# A minibinder against an alphaproteobacterial peptidyl-prolyl isomerase

A tryptophan projects from a helix of the target, a peptidyl-prolyl cis-trans isomerase from Alphaproteobacteria, beside loops bearing charged residues. A 68-residue helical minibinder covers this site. All structures and outcomes here are computed, and none has been checked by experiment.

Target sequence: MIRHAACAALGGLLVAACASAPAPSAPTSAPAADLSPQARWEAGQAAYLAWNTRRHGWKTTDSGLQYKVLKRAPASAPRPEPGATVTIHYTGTFIDGRKFDSSRDRGEPATFPLGRLIKGWQEGVPMMRVGERWLFAIPADLAYGNRNRDPIPNGSALLFDIELIAVEGNAVR

Starting binder: QIVSEEDREEIYEQFKEIFAQFGERGLSIEELEELLEEFLDEVERRYGREMYDYFRALVGDDDDEDDQ

This is the structural model for those sequences.
Amino acid sequence: MIRHAACAALGGLLVAACASAPAPSAPTSAPAADLSPQARWEAGQAAYLAWNTRRHGWKTTDSGLQYKVLKRAPASAPRPEPGATVTIHYTGTFIDGRKFDSSRDRGEPATFPLGRLIKGWQEGVPMMRVGERWLFAIPADLAYGNRNRDPIPNGSALLFDIELIAVEGNAVR
Amino acid sequence: QIVSEEDREEIYEQFKEIFAQFGERGLSIEELEELLEEFLDEVERRYGREMYDYFRALVGDDDDEDDQ
Repeated sequence: MIRHAACAALGGLLVAACASAPAPSAPTSAPAADLSPQARWEAGQAAYLAWNTRRHGWKTTDSGLQYKVLKRAPASAPRPEPGATVTIHYTGTFIDGRKFDSSRDRGEPATFPLGRLIKGWQEGVPMMRVGERWLFAIPADLAYGNRNRDPIPNGSALLFDIELIAVEGNAVR
Repeated sequence: QIVSEEDREEIYEQFKEIFAQFGERGLSIEELEELLEEFLDEVERRYGREMYDYFRALVGDDDDEDDQ
């Protein structure tokens, strides 16, 4: 039982227990103490995305956007045009499981013009039909990148659960 | 089971650390998945089913990969 995760000396030692402990005769690959907190965060993002793209049901577009369909809608249901105004329920989390935003916590869906949102949504949401629910894993370059947008750390991949409820005109408002 | 805010923060940090270590050390996918399963077992034992279900949904399990 890993109740002695404290045997791991620190909250993050779960990984240390699973790292093969090769003989330390060659110190060329012990980088754990060398990375800044930002570099470790970014390495974790890349690692998450590399793992996630191989999971069952996940697909990756040419841009690097990853998605998985949870609920389909009939082929007759419309898709938003790029830049359309959409009404959605969404929950956004970081790769560490922390939730940073959710329309469901507010008790009502949100309405946004897609063209003003992050690139990952501008690409991914038009792939959906009204009535569908998808998961997205969005690389930082398709999200906020290094723009320091509180509470989102620089270089964050963002995970979204998006339910597309309605589209309001595929024309400019 | 009641989970304090401090406990939640520690759980999030532990989960984050798994992916950081995977990236830094070049672990295999199998090694990463073993770490994730060990993490989930620890969460259930220490913090109960609600926290386990939350992280299980993020990680998935073998049966989720067959979910159609």

The tryptophan is target W51. Each trial makes swaps in the binder and is compared with the reference, the best design up to that point.

## F19R and F39M

Binder F19, on helix 1, lies against target G44, Y48 and W51, while F39, on helix 2, has no lasting contact. The modelled interaction gets much weaker, and the variant has no reliable pose. Putting a charge into an aromatic patch is a likely cause, though F39M may contribute.

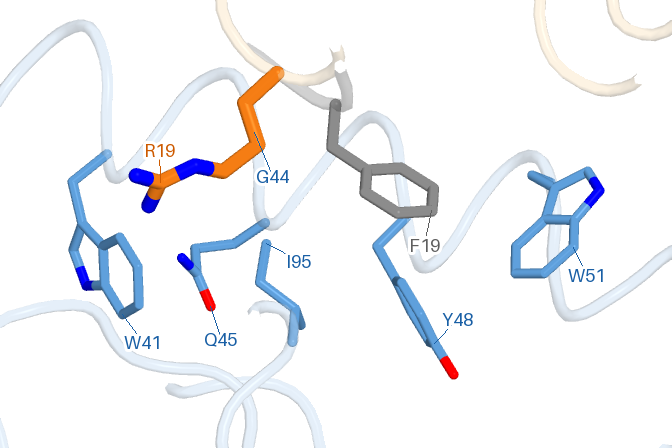
F19R on the earlier design's pose near target G44, Y48 and W51, with the old side chain gray, the new one orange and target residues blue. Each close-up shows one of several predicted models, with close polar atoms joined by dashes; the text counts only contacts that most of the models share.

## E17H and E65M

E17, on binder helix 1, forms a salt bridge with target R40, and E65, on helix 4, touches target H56 and makes a backbone hydrogen bond to it. This pair is expected to hurt badly. The binder cannot be placed with confidence. Losing the acid opposite R40 may matter, but neither swap is tried alone.

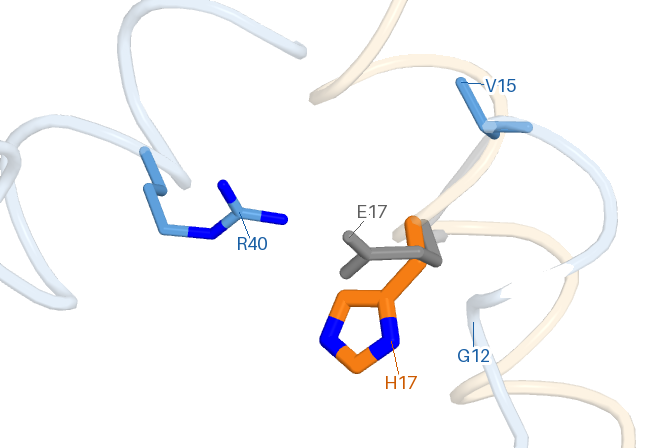
E17H, laid onto the earlier design's pose, with target G12, V15 and R40.

## Y12R

Y12, on binder helix 1, rests on target loop residues G97 and R98. With arginine here, the modelled interaction gets stronger, and Y12R enters the reference.

R12 lies against target D96 and R98, and the pose shifts. Binder K16 gains a salt bridge with target D96 and contact with I95, and binder F19 reaches target A47. These gains and a positive charge near D96 probably outweigh both the like charge of R98 and the loss of its salt bridge to binder E13.

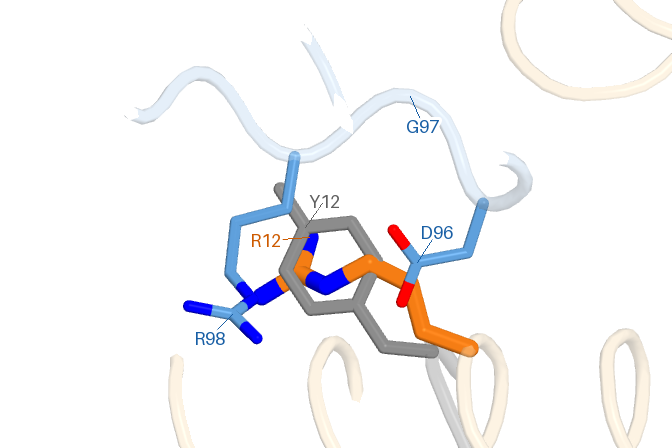
Y12R beside target D96, G97 and R98.

## F22Y and L58F

Binder F22, on helix 1, touches target A47. L58, on helix 3, sits against target D96 and G97 and makes a backbone hydrogen bond to R55. Together the swaps leave the modelled interaction far weaker.

Y22 still meets A47, but F58 keeps only G97. In the shifted pose, binder Y54 loses its hydrogen bond to the target D96 backbone and its packing on G97. A rigid ring may fit poorly at 58, although the added hydroxyl at 22 could share the blame.

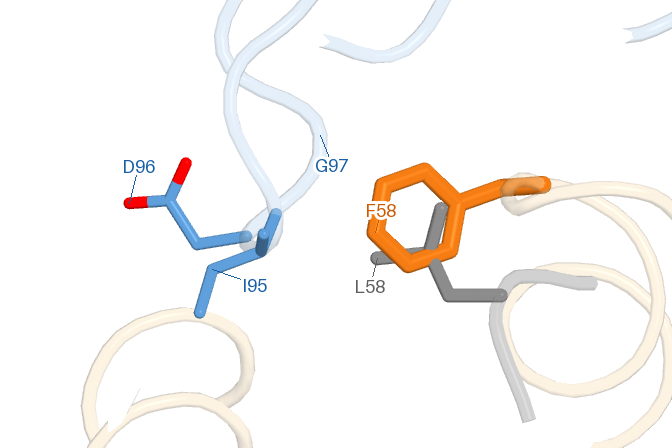
L58F next to target I95, D96 and G97.

## A20V and E24A

On binder helix 1, A20 touches target R40, while E24 contacts L35 and forms a salt bridge with R40. The pair is expected to help, and both swaps are carried forward.

V20 only grazes target R40 and G44, and A24 makes no lasting contact. The pose moves, bringing binder F22 against target W51. That aromatic contact may help, but the swapped residues' own contacts do not explain the gain.

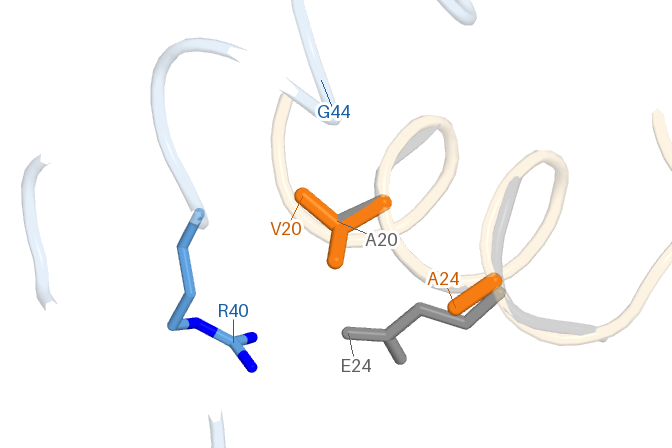
E24A and A20V near target R40 and G44, with the old binder laid onto the new pose.

## V59L and D61F

Binder V59, on helix 3, makes a backbone hydrogen bond to target R55, and loop residue D61 has no stable partner. The modelled interaction weakens sharply.

L59 keeps the bond and reaches target W51, while F61 finds no partner. Binder Y54, however, loses its hold on the target's D96–R98 loop, which may cost more than the new contact supplies.

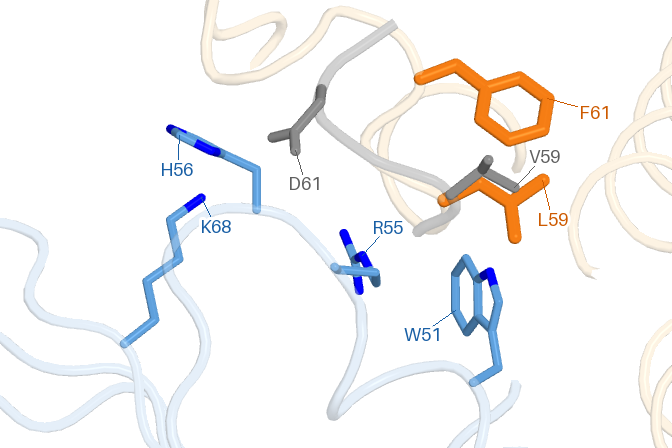
V59L and D61F with target W51, R55, H56 and K68.

## E33D

E33, on binder helix 2, just brushes target W51. Shortening it is expected to hurt. D33 hydrogen-bonds to W51, but the pose shifts and binder F22 leaves that ring. The shorter acid may reach its partner only at the expense of packing elsewhere.

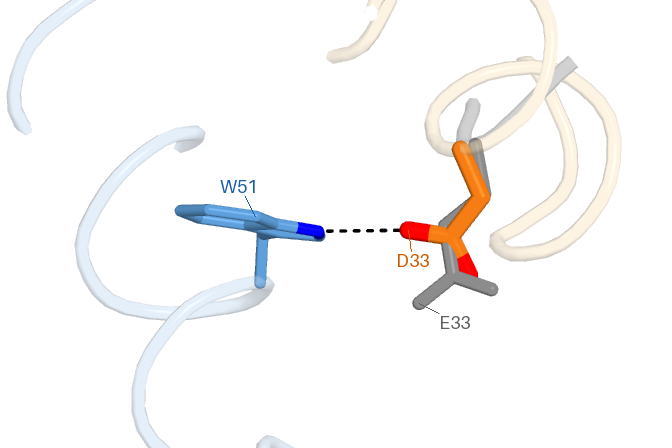
E33D beside target W51.

## D61G

Binder D61 sits in a loop without a steady target contact. Glycine leaves the modelled interaction about the same, so the reference stands. G61 also has no partner. The pose adjusts, trading binder F22's contact with target W51 for a hydrogen bond from binder E33, so that contact alone seems not to decide outcomes.

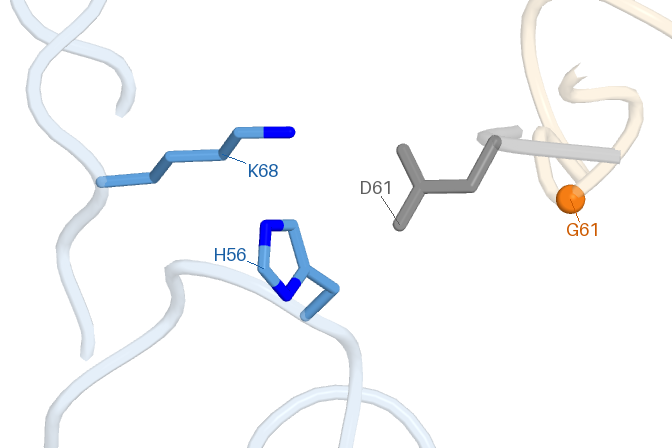
D61G with target H56 and K68.

## L58A

Binder L58 covers target D96 and G97, with a backbone hydrogen bond to R55. Trimming it to alanine is expected to hurt a great deal.

A58 loses those contacts and makes a backbone hydrogen bond to target Y48. As the pose shifts, binder K16 leaves target I95, and binder Y54 loses its bond to the target R98 backbone. Leucine's bulk probably seats helix 3 against this loop.

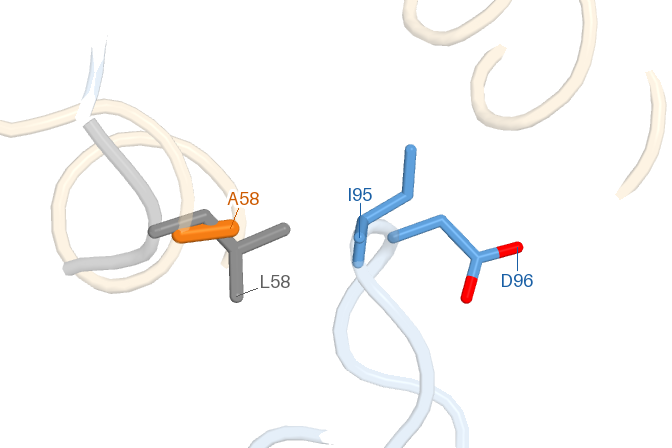
L58A near target I95 and D96, with the old binder laid onto the new pose.

## R12H and G23S

On binder helix 1, R12 lies against target D96 and R98, and G23 skims A47. The modelled interaction gets weaker.

H12 hydrogen-bonds to the target D96 backbone and touches G97 and R98, while S23 grazes A43 and A47. Binder K16 loses target I95 and its salt bridge with D96. This partly undoes the arrangement that arrived with R12, although serine's role cannot be separated.

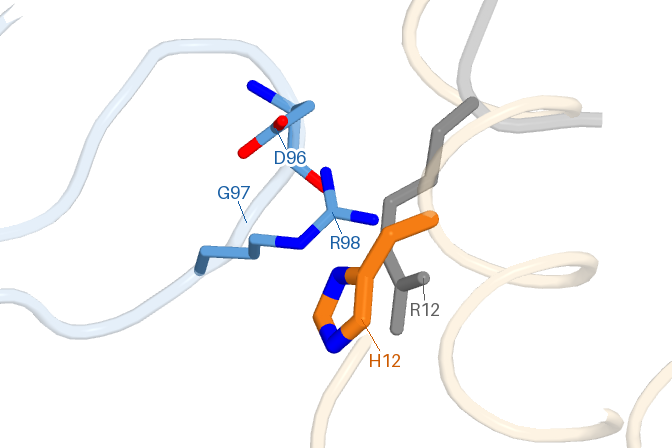
R12H beside target D96, G97 and R98.

## R25A and L32R

Binder R25, on helix 1, has a glancing contact with target T28, and L32, on helix 2, presses on W51. The result is a much weaker modelled interaction.

Neither new residue holds a contact. Binder I29 also leaves target W51, and binder F22 leaves A47. Disruption of the nonpolar cover on W51 is a plausible cause, though L32R is not isolated.

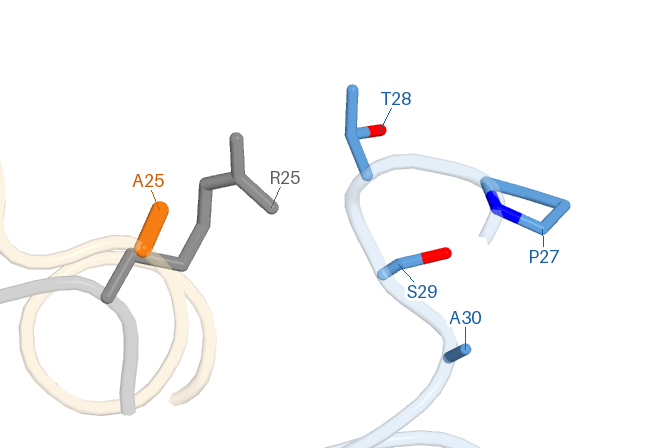
R25A with target P27, T28, S29 and A30.

## F19H and R25K

Binder F19 now sits against target A47, Y48 and W51, while binder R25 skims T28. These swaps are expected to hurt severely, and no dependable pose emerges. R25K preserves charge, so suspicion falls on the smaller, more polar ring at 19. Both F19 variants point to a need for nonpolar bulk, though each carries a second swap.

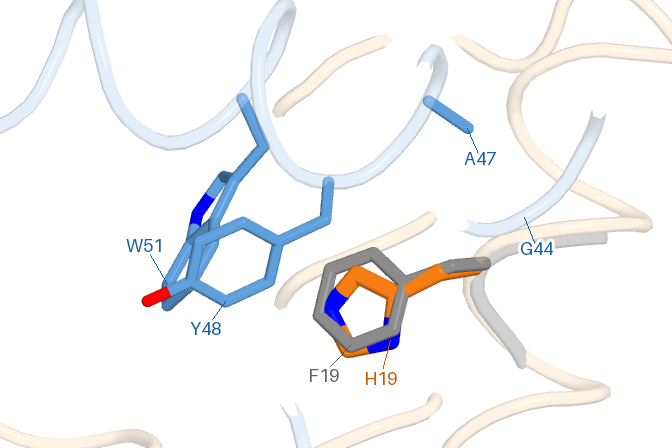
F19H, laid onto the earlier design's pose, with target G44, A47, Y48 and W51.

## K16V and A24E

On binder helix 1, K16 touches target W41, I95 and D96, forming a salt bridge with the last. A24 has no steady contact. The modelled interaction grows stronger, and both swaps join the reference.

V16 keeps W41 and I95, nonpolar partners that suit valine. E24, the starting residue, regains its salt bridge with target R40. Either change could account for the gain.

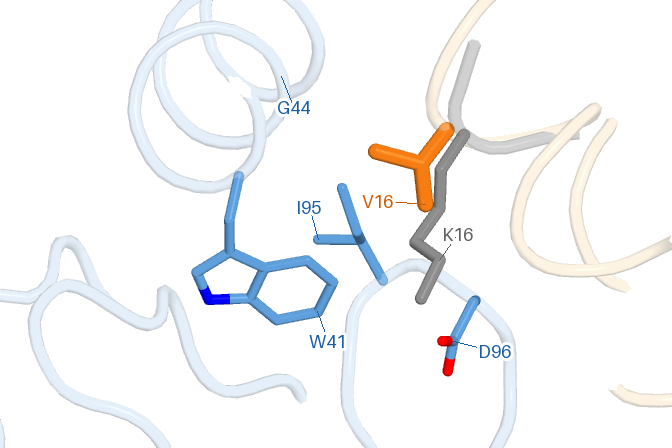
K16V among target W41, G44, I95 and D96.

## E34R and D61G

Neither binder E34, on helix 2, nor loop residue D61 has a stable target contact. The modelled interaction is essentially unchanged, and the swaps are not kept. The new residues also lack partners, which probably explains why even a charge reversal passes.

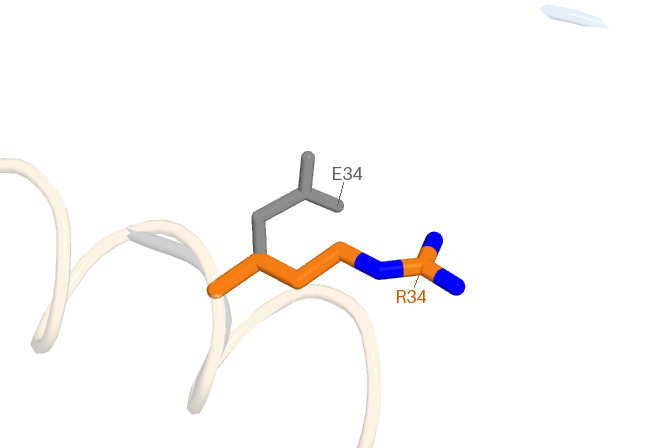
E34R, with the old binder laid onto the new pose and no target residue close enough to draw.

## I29D

I29, on binder helix 2, rests against target W51 and R54. Aspartate is expected to make little difference, and isoleucine stays. D29 still touches W51 and forms a salt bridge with R54, which may offset the lost nonpolar bulk.

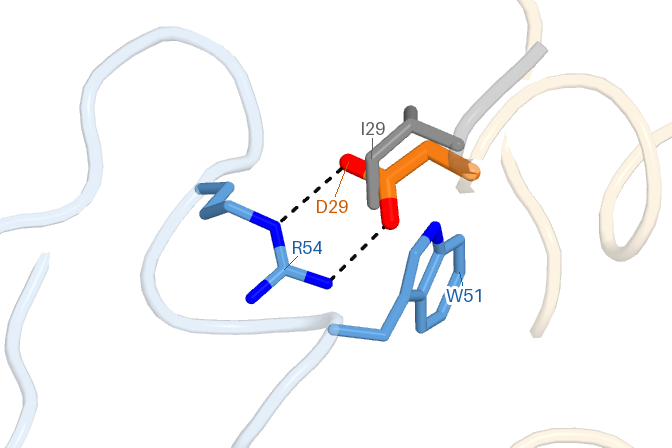
I29D with target W51 and R54.

## E33D and D61G

In the current reference, binder E33 hydrogen-bonds to target W51, and binder D61 remains without a partner. The pair weakens the modelled interaction.

D33 keeps the bond and G61 makes no contact, so the contacts offer no explanation. The earlier single swaps point to E33D as the cause.

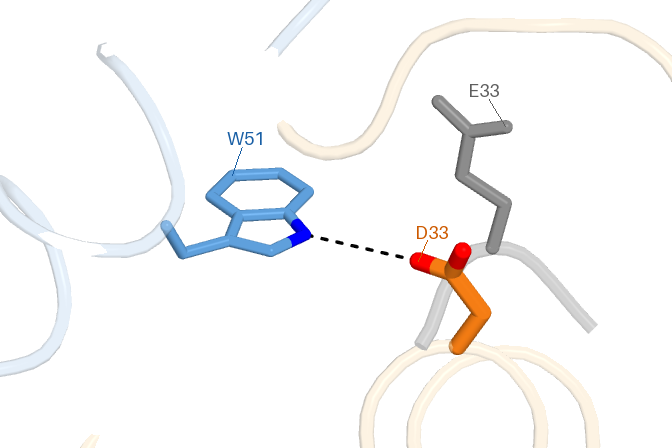
E33D next to target W51.

## The final design

The best design carries Y12R, K16V and A20V, with E24 restored. Its interface is confidently modelled, and its predicted interaction is far stronger than the starting binder's.

Final binder: QIVSEEDREEIREQFVEIFVQFGERGLSIEELEELLEEFLDEVERRYGREMYDYFRALVGDDDDEDDQ

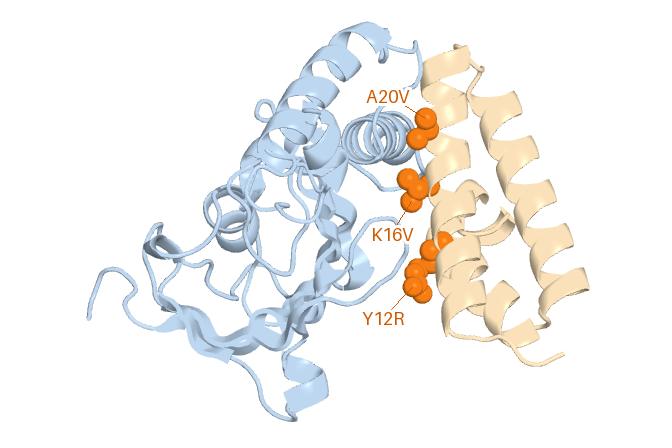
The final complex, with the target pale blue, the binder pale orange and side chains that differ from the start as orange spheres.

## What the target wants

The predictions favor nonpolar cover on the target helix. Binder F19 spans target G44, A47, Y48 and W51, binder F22 meets A47, and binder L32 and L36 flank W51. Position 29, at the edge, accepts isoleucine or an aspartate that pairs with target R54. At 33, glutamate is preferred to aspartate.

Target R40 pairs with binder E17 and E24, with V20 alongside, although the acid at 24 appears dispensable. Binder V16 suits target W41 and I95. Along the target's D96–R98 loop, the models favor arginine at binder position 12, leucine at 58, and Y54 placed to hydrogen-bond with the backbone.

Avoid shrinking binder L58. Paired swaps also caution against polar residues at 19 or 32, removing the acid at 17, and extra bulk at 58 or 59. A new contact is not expected to help if it unseats the packing around it.